# Tuning a helical minibinder against a NifX family protein

The target is a putative Fe-Mo cluster-binding NifX family protein from Parvibacter caecicola, or possibly one domain of it.

Target sequence: MKIAVACEGGGVVSSKPGHCSSFVCYTVDKGIVTDCRNLPVFDNTPQKAAGILKALGLDALIAAGIDDELSQDLSDGQIEVVLRDGGAVREELEDYLNCLMSGEEEDYLD

The site spans a helical stretch from Glu94 to Glu106, the loop at Lys30 and Gly31, and nearby residues including Met1, Asp59 and Glu80. An 82-residue minibinder meets it mainly with helices 1 and 3.

Starting binder: SALRRRLRRRYRREALEDLELIARLIEAGVKLKLSKKTIAIIYKLIEQLKDADGGGMSKKEQRQARAEYREVYREYAEAKAQ

The predicted pose of the binder on its target:
Amino acid sequence: MKIAVACEGGGVVSSKPGHCSSFVCYTVDKGIVTDCRNLPVFDNTPQKAAGILKALGLDALIAAGIDDELSQDLSDGQIEVVLRDGGAVREELEDYLNCLMSGEEEDYLD
Amino acid sequence: SALRRRLRRRYRREALEDLELIARLIEAGVKLKLSKKTIAIIYKLIEQLKDADGGGMSKKEQRQARAEYREVYREYAEAKAQ
Repeated sequence: MKIAVACEGGGVVSSKPGHCSSFVCYTVDKGIVTDCRNLPVFDNTPQKAAGILKALGLDALIAAGIDDELSQDLSDGQIEVVLRDGGAVREELEDYLNCLMSGEEEDYLD
Repeated sequence: SALRRRLRRRYRREALEDLELIARLIEAGVKLKLSKKTIAIIYKLIEQLKDADGGGMSKKEQRQARAEYREVYREYAEAKAQ
């Protein structure tokens, strides 16, 4: 499972993944984080961001916000968009993984 | 979302399959050098993950369950590698 977090400076989740400083890319194997790589991005646009994220083969993107066009483009590419408050990157990743452990199937982000 | 539900099912199914394998090895008499505490946690997690009503877990309970799963997996991986 591959999960990226849109990152601003200082290790904080970005509300603008089309204009963020980097994507922190996690590889999660059987619920365990096995790799973590920071991918700096420069002169990013929503179109460039979509291309980068699709090329990474992600299952999900964590962000504190996202525009509708980028969100739809990622969802069309089978990438779940996960909206969180702009906390620390690793903490928001761990919270997402905690939520995946839940048995709850009810709607809470849709 | 449909994507979130699919990822959740995949995550939980993979975790459950691993836990049940470990439980079968224990029941078959394989010596895995797991603590009594860890064995008890394995059976607890199997019941939690099989329970269709498991959606009642609080955020704190979700965090605890994942932390327990990570510890079980780490101990099992170490025991297997010997």

All the structures and binding outcomes here come from computation, and none has been measured. Replacements are always in the binder, and each variant is built on and compared with the current lead, initially the starting design.

## Helix 1 and the target's helical stretch

The first variant is p.Tyr11Phe + p.Ala77Glu. Binder Tyr11 rests against target Met1, Gly31, Leu97, Leu100 and Met101, while Ala77 has no stable contact. Were the binder to take on both, predicted binding would improve, so this becomes the current lead. Phe11 keeps the same largely hydrophobic neighbors and Glu77 finds no partner, so the contacts leave the gain unexplained.

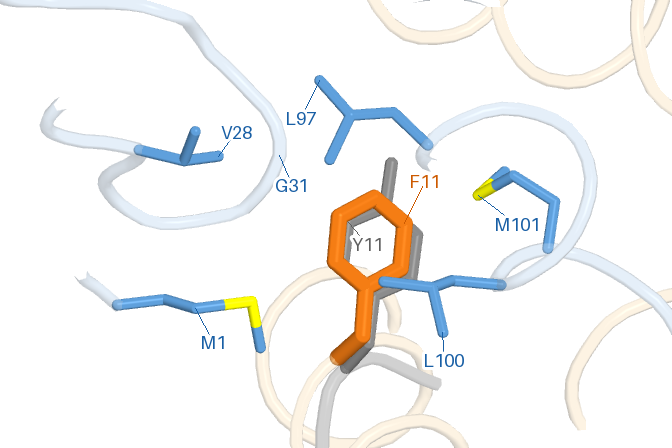
Binder p.Tyr11Phe among target Met1, Gly31, Leu97, Leu100 and Met101, with the old side chain gray, the new one orange and target residues blue. These views use one predicted model apiece and draw its polar contacts as dashes; the text follows the consensus of the predictions, so the two can differ.

Next is p.Arg12Lys + p.Ala52Ser. Binder Arg12 hydrogen-bonds to the backbone of target Met101 and Ser102, and Ala52 grazes target Glu104. The predicted verdict is a loss. No reliable bound arrangement emerges. Lysine keeps the charge but may not reproduce arginine's spread of hydrogen bonds, though Ser52 could also be responsible.

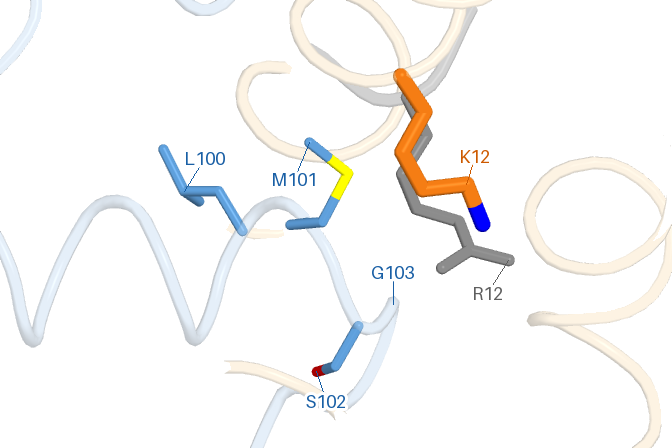
Binder p.Arg12Lys beside target Leu100, Met101, Ser102 and Gly103.

In p.Arg8Ala + p.Ala52Leu, binder position 52 changes along with Arg8, which lies against target Leu100 and Gly103 and hydrogen-bonds to the latter's backbone. The computed outcome is no real change in binding. Ala8 keeps the packing without the bond and Leu52 has no lasting contact, suggesting that the long arginine is dispensable.

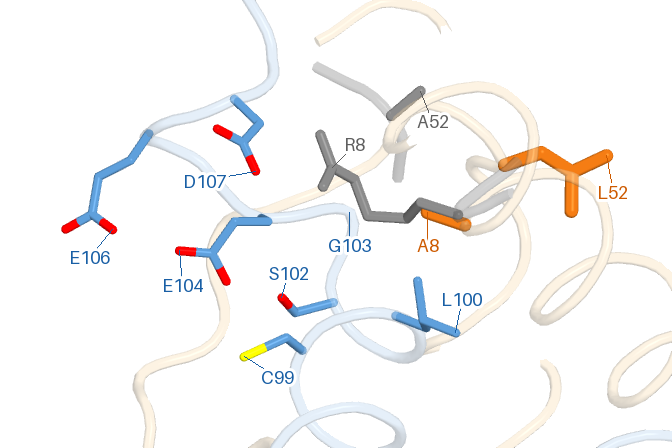
Binder p.Arg8Ala + p.Ala52Leu, with target Leu100, Ser102, Gly103 and Glu104.

## The charged rim

The pair p.Glu14Gln + p.Lys59Arg alters binder Glu14, which brushes target Lys30, and Lys59, which sits near the like charge of target Arg84. If these are made, binding is predicted to be poorer. The model cannot place the binder with confidence. Losing a negative charge near the target's lysine might hurt, as might bringing a bulkier cation toward its arginine.

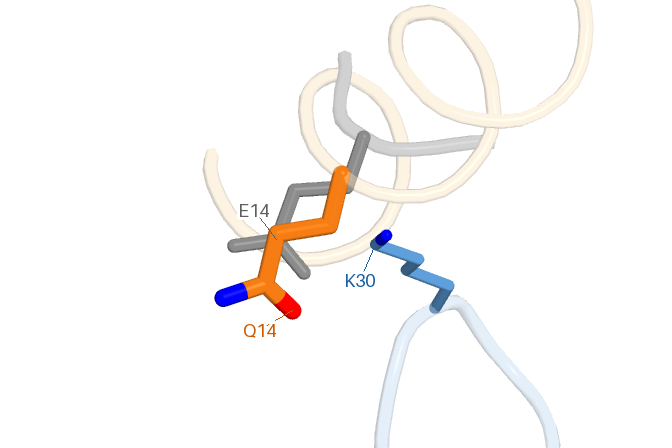
Binder p.Glu14Gln next to target Lys30.

Binder Lys59 changes again in p.Lys59Met + p.Arg70Tyr, alongside Arg70, which leans on target Ile32 near target Arg90. Were the binder to adopt these, the predicted result would be a loss of binding. Again there is no dependable pose, although two like-charge pairings should be gone. Both this variant and the previous one replace Lys59, which makes it a suspect without isolating it.

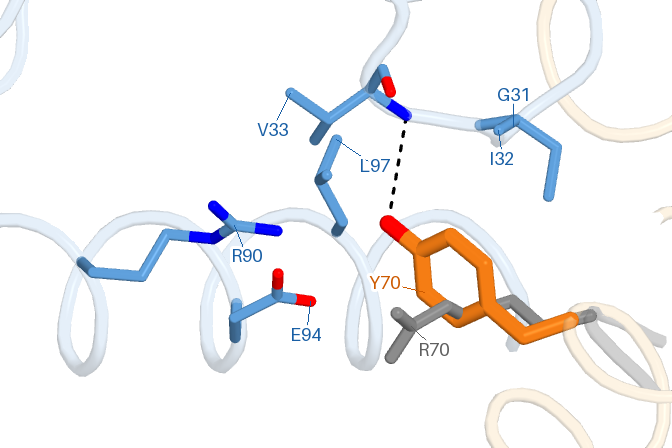
Binder p.Arg70Tyr near target Ile32, Arg90 and Glu94.

## Helix 1 from the Lys30 loop to the Glu80 strand

With p.Phe11Tyr + p.Asp18Thr, binder Phe11 in the hydrophobic patch returns to tyrosine, and Asp18, which forms a salt bridge with target Lys30, becomes neutral. The modelled verdict is a large gain, and this is now the current lead. Tyr11 hydrogen-bonds to the backbone of target Gly31, while Thr18 only skims target Lys30. The new bond may help, but the starting design also has tyrosine here, so Thr18 may matter more than its sparse contact suggests.

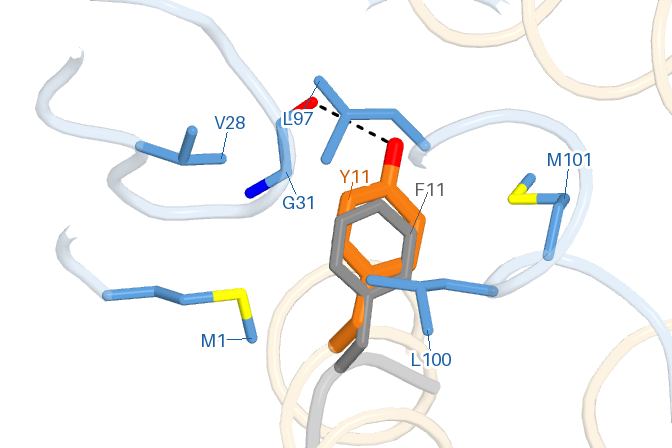
Binder p.Phe11Tyr with target Val28, Gly31, Leu97, Leu100 and Met101.

The variant p.Leu3Met + p.Leu7Tyr changes two binder leucines: Leu3 touches target Gln78 and Glu80, and Leu7 touches target Met1, Asp59 and Glu80. The predicted outcome is a large loss of binding. Met3 adds target Ile79 and Tyr7 bonds to the backbone of target Asp59, but binder Arg12 loses its bond to target Met101. The larger side chains may shift helix 1 at a cost further along.

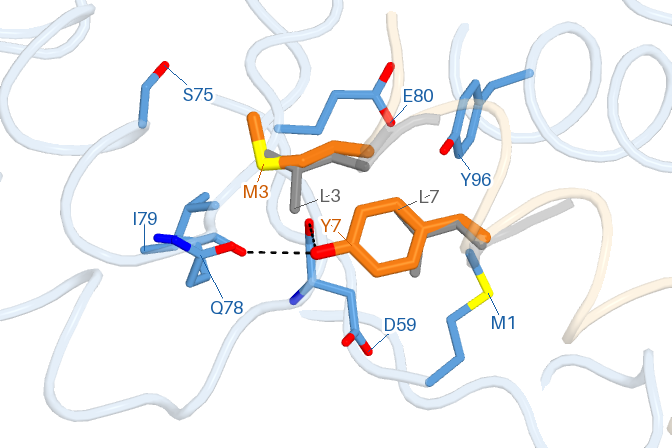
Binder p.Leu7Tyr + p.Leu3Met against target Met1, Asp59, Gln78, Ile79 and Glu80.

In p.Ala15Ile + p.Gln48Lys, binder Ala15 just reaches target Lys30, and Gln48, in helix 2, has no persistent partner. If both are made, binding is expected to be better, and the variant becomes the current lead. Ile15 settles against target Gly31, binder Tyr11 regains target Met1, and Lys48 stays clear. A branched hydrophobic side chain plausibly fills the space that glycine leaves open.

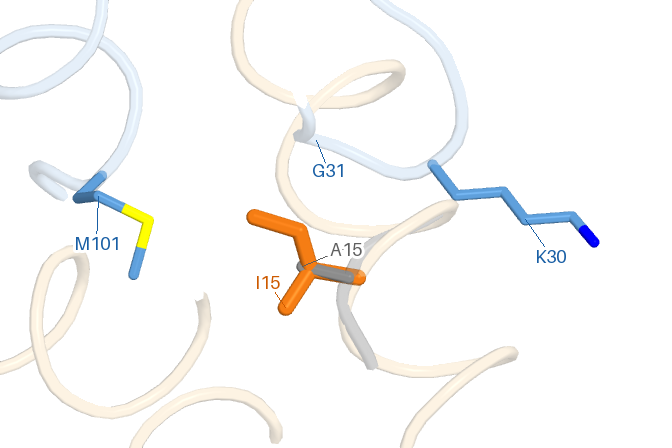
Binder p.Ala15Ile near target Lys30, Gly31 and Met101.

## The start of helix 1 and the binder's loop

The pair p.Arg6Glu + p.Gly56Ala involves only glancing contacts, binder Arg6 with target Gln78 and Gly56 with target Gly103 and Glu104. Were the binder to take these on, predicted binding would stay about the same. Neither new residue holds on to the target, which fits two peripheral positions.

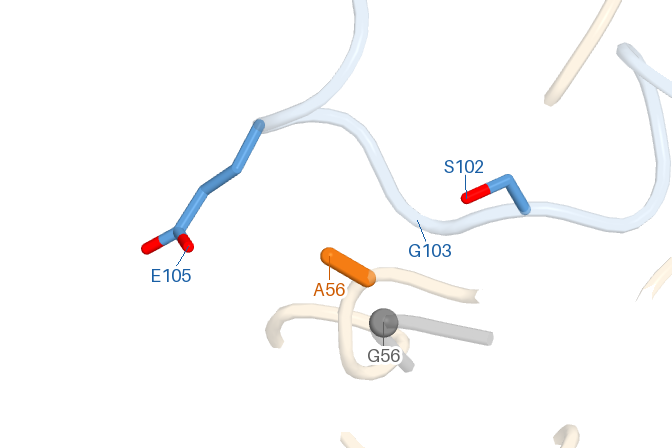
Binder p.Gly56Ala near target Ser102, Gly103 and Glu105.

Next, p.Leu7Tyr + p.Gly55Asn revisits binder Leu7, seated on target Met1, Asp59 and Glu80, along with Gly55, which grazes target Glu104. The computed verdict is a loss. Tyr7 now bonds to the backbone of target Gln78, Asn55 brushes target Gly103, and binder Tyr11 slips off target Met1. Tyr7 has now accompanied two predicted losses, so the ring probably fits less well than leucine despite its hydrogen bond.

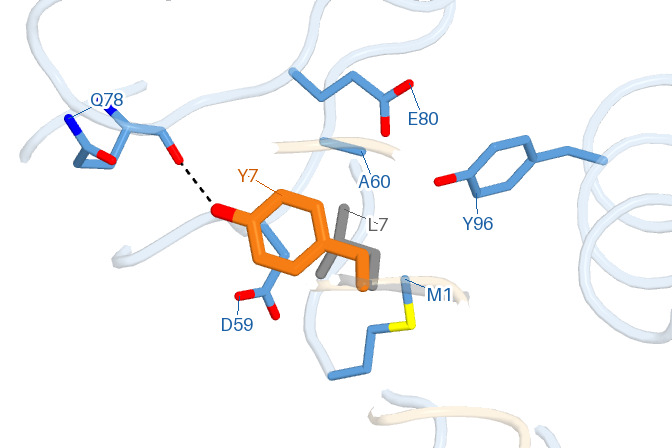
Binder p.Leu7Tyr with target Met1, Asp59, Gln78 and Glu80.

In p.Arg4Met + p.Arg8Lys, binder Arg4 starts with salt bridges to target Glu80 and Glu106, and Arg8 with packing on target Leu100 and Gly103 and a bond to the target's Ser102 backbone. The predicted outcome is no real change. Met4 moves onto target Tyr96 and Leu100, while Lys8 pairs with target Asp107. These new contacts may offset the ones surrendered.

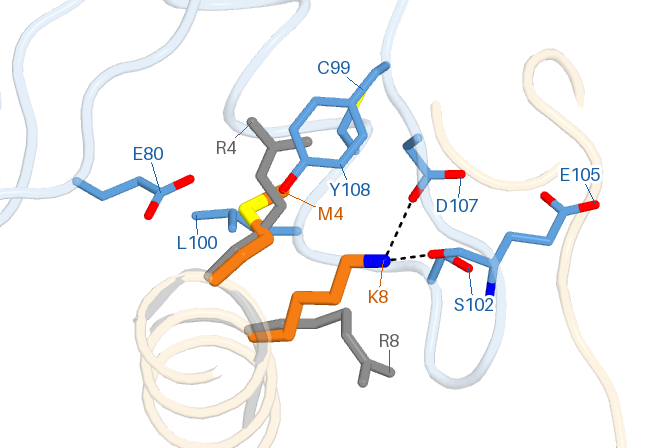
Binder p.Arg8Lys + p.Arg4Met with target Glu80, Leu100, Ser102 and Asp107.

## Helix 3 and its neighbors

The variant p.Leu3Gln + p.Tyr69Trp changes binder Leu3, beside target Gln78 and Glu80, and Tyr69, which covers target Lys30, Gly31 and Ile32 and bonds to the Lys30 backbone. If these are made, the model expects comparable binding. Gln3 hydrogen-bonds to target Gln78 and the backbone of target Ser75, which seems to suit this polar edge. Trp69 keeps the backbone bond but loses the packing.

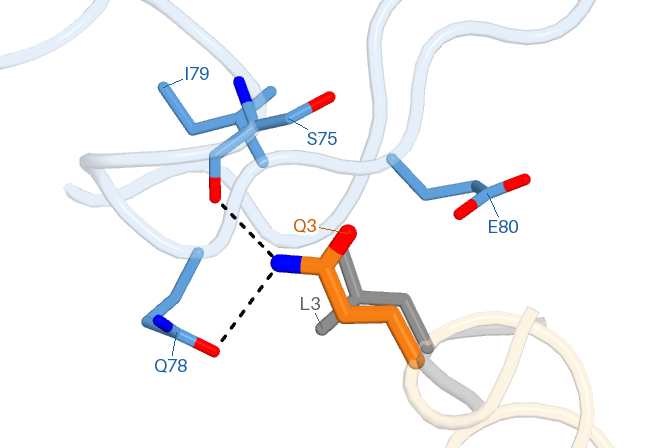
Binder p.Leu3Gln near target Ser75, Gln78 and Glu80.

In p.Asp53Glu + p.Arg66Asn, binder Asp53 has no stable contact, whereas Arg66 forms a salt bridge with target Glu94, bonds to target Asn98 and lies across target Leu97 and Met101. Were the binder to adopt both, predicted binding would be about the same. Glu53 stays free, and Asn66 bonds to the target's Asn98 and Leu97 backbone while still touching its Met101. The salt bridge appears replaceable.

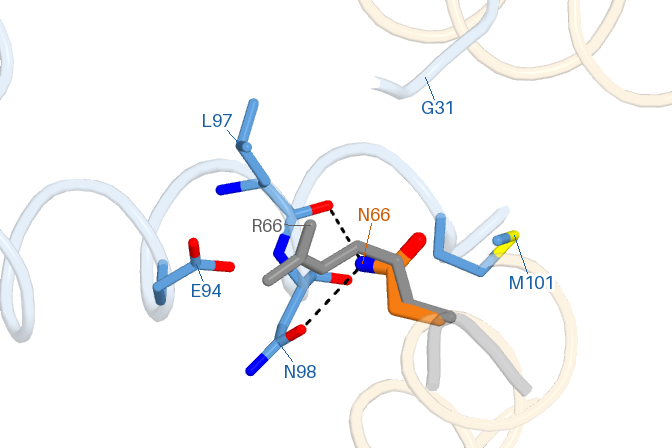
Binder p.Arg66Asn with target Glu94, Leu97, Asn98 and Met101.

## Around the target's Met101

The pair p.Tyr11Trp + p.Arg12Thr alters binder Tyr11, which fills the hydrophobic patch and bonds to target Gly31, and Arg12, which bonds to the backbone of target Met101 and touches target Ser102. The predicted verdict is a loss. Trp11 keeps the packing without the bond, and Thr12 no longer holds the target. Together with the lysine variant, this hints that position 12 needs arginine's reach and hydrogen bonding, though tryptophan may share the blame.

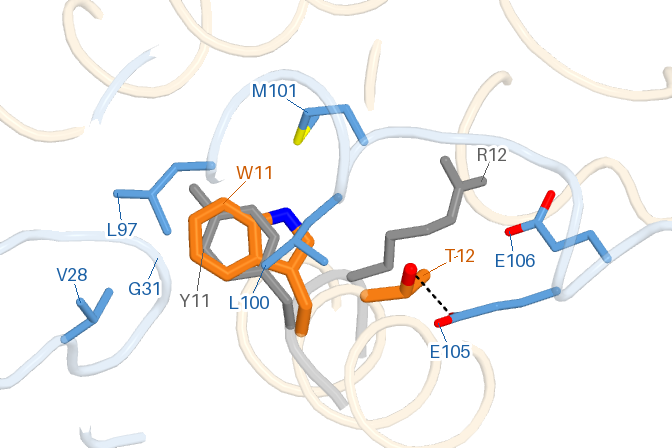
Binder p.Tyr11Trp + p.Arg12Thr with target Gly31, Leu97, Leu100 and Met101.

In p.Lys48Gln + p.Asp53Glu, neither original binder residue steadily touches the target. The modelled outcome is no real change. Gln48 remains clear, and Glu53 just grazes target Gly103. Since undoing Lys48 seems to cost little, Ile15 is the likelier source of their earlier shared gain.

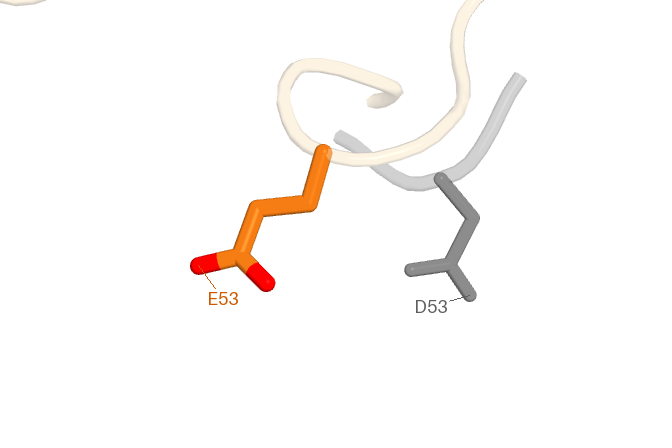
Binder p.Asp53Glu, with no target residue close enough to be drawn.

With p.Leu49Phe + p.Arg66Tyr, aromatic rings replace binder Leu49, which skims target Met101, and Arg66, which spans target Glu94, Leu97, Asn98 and Met101. If these are made, binding is predicted to be comparable. Phe49 packs against target Met101, and Tyr66 covers the arginine's footprint without its polar bonds. As with asparagine, staying in touch with this target helix appears to be enough.

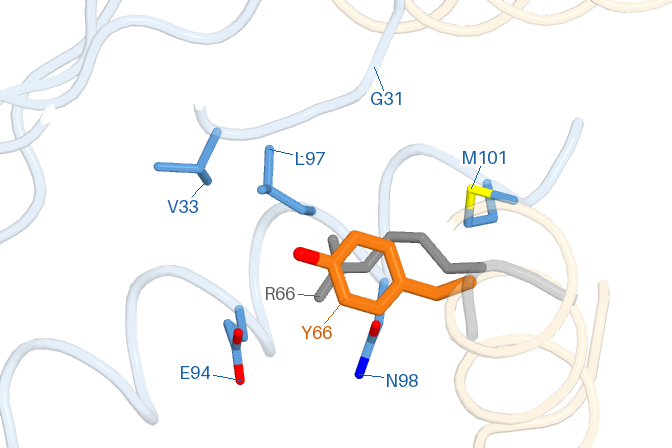
Binder p.Arg66Tyr against target Glu94, Leu97, Asn98 and Met101.

The variant p.Arg8Asn + p.Tyr11Phe replaces binder Arg8 and Tyr11, which bond to the backbone of target Ser102 and Gly31 respectively. Were the binder to take on both, predicted binding would hardly change. Asn8 bonds to the backbone of target Leu100 and Ser102, and Phe11 keeps most of the packing without the bond. The hydroxyl therefore looks optional, pointing tentatively to Thr18 for the earlier large gain.

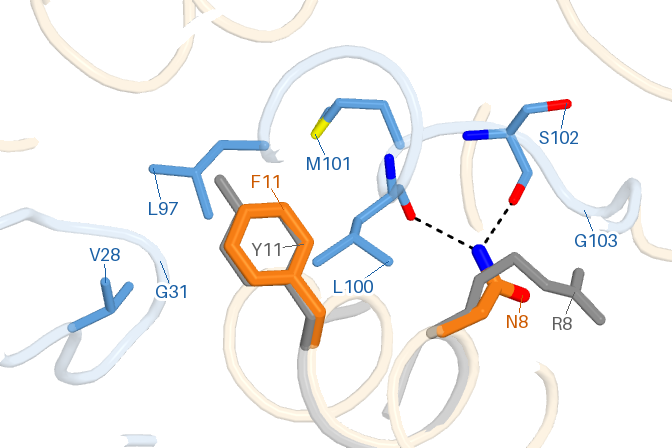
Binder p.Tyr11Phe + p.Arg8Asn with target Gly31, Leu100, Met101 and Ser102.

## What this target wants from a binder

The best design is the starting binder with p.Ala15Ile + p.Asp18Thr + p.Gln48Lys + p.Ala77Glu. It is predicted to bind far better than the start, with a confidently modelled interface.

Final binder: SALRRRLRRRYRREILETLELIARLIEAGVKLKLSKKTIAIIYKLIEKLKDADGGGMSKKEQRQARAEYREVYREYEEAKAQ

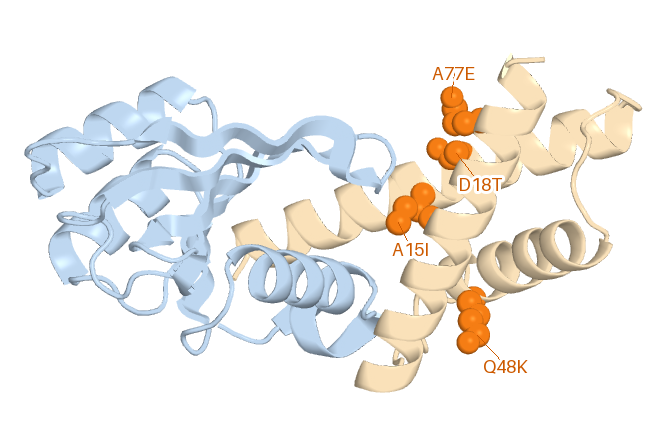
The final complex, with the target pale blue, the binder pale orange and side chains that differ from the start as orange spheres.

The predictions favor tyrosine or phenylalanine at binder position 11, over the target's Leu97, Leu100 and Met101. Around it, they favor Arg12 reaching the target's Met101 backbone, a compact Leu7 on target Met1, and Ile15 against target Gly31. Neutral Thr18 appears preferable to aspartate, despite the lost salt bridge. These are inferences, since every variant changes two residues.

Binder helix 3 supplies the other side, with Gln62 and Arg66 on the target's helix and Tyr69, Arg70 and Tyr73 on target Ile32. Position 66 accepts charged, polar or aromatic side chains that keep contact, and positions 3, 4 and 8 also look tolerant.

The predictions argue against tyrosine at binder position 7 and against shortening Arg12, and suggest caution with Glu14, Lys59 and Arg70. On this surface, they seem to reward a well-seated helix 1 more than any added hydrogen bond or salt bridge.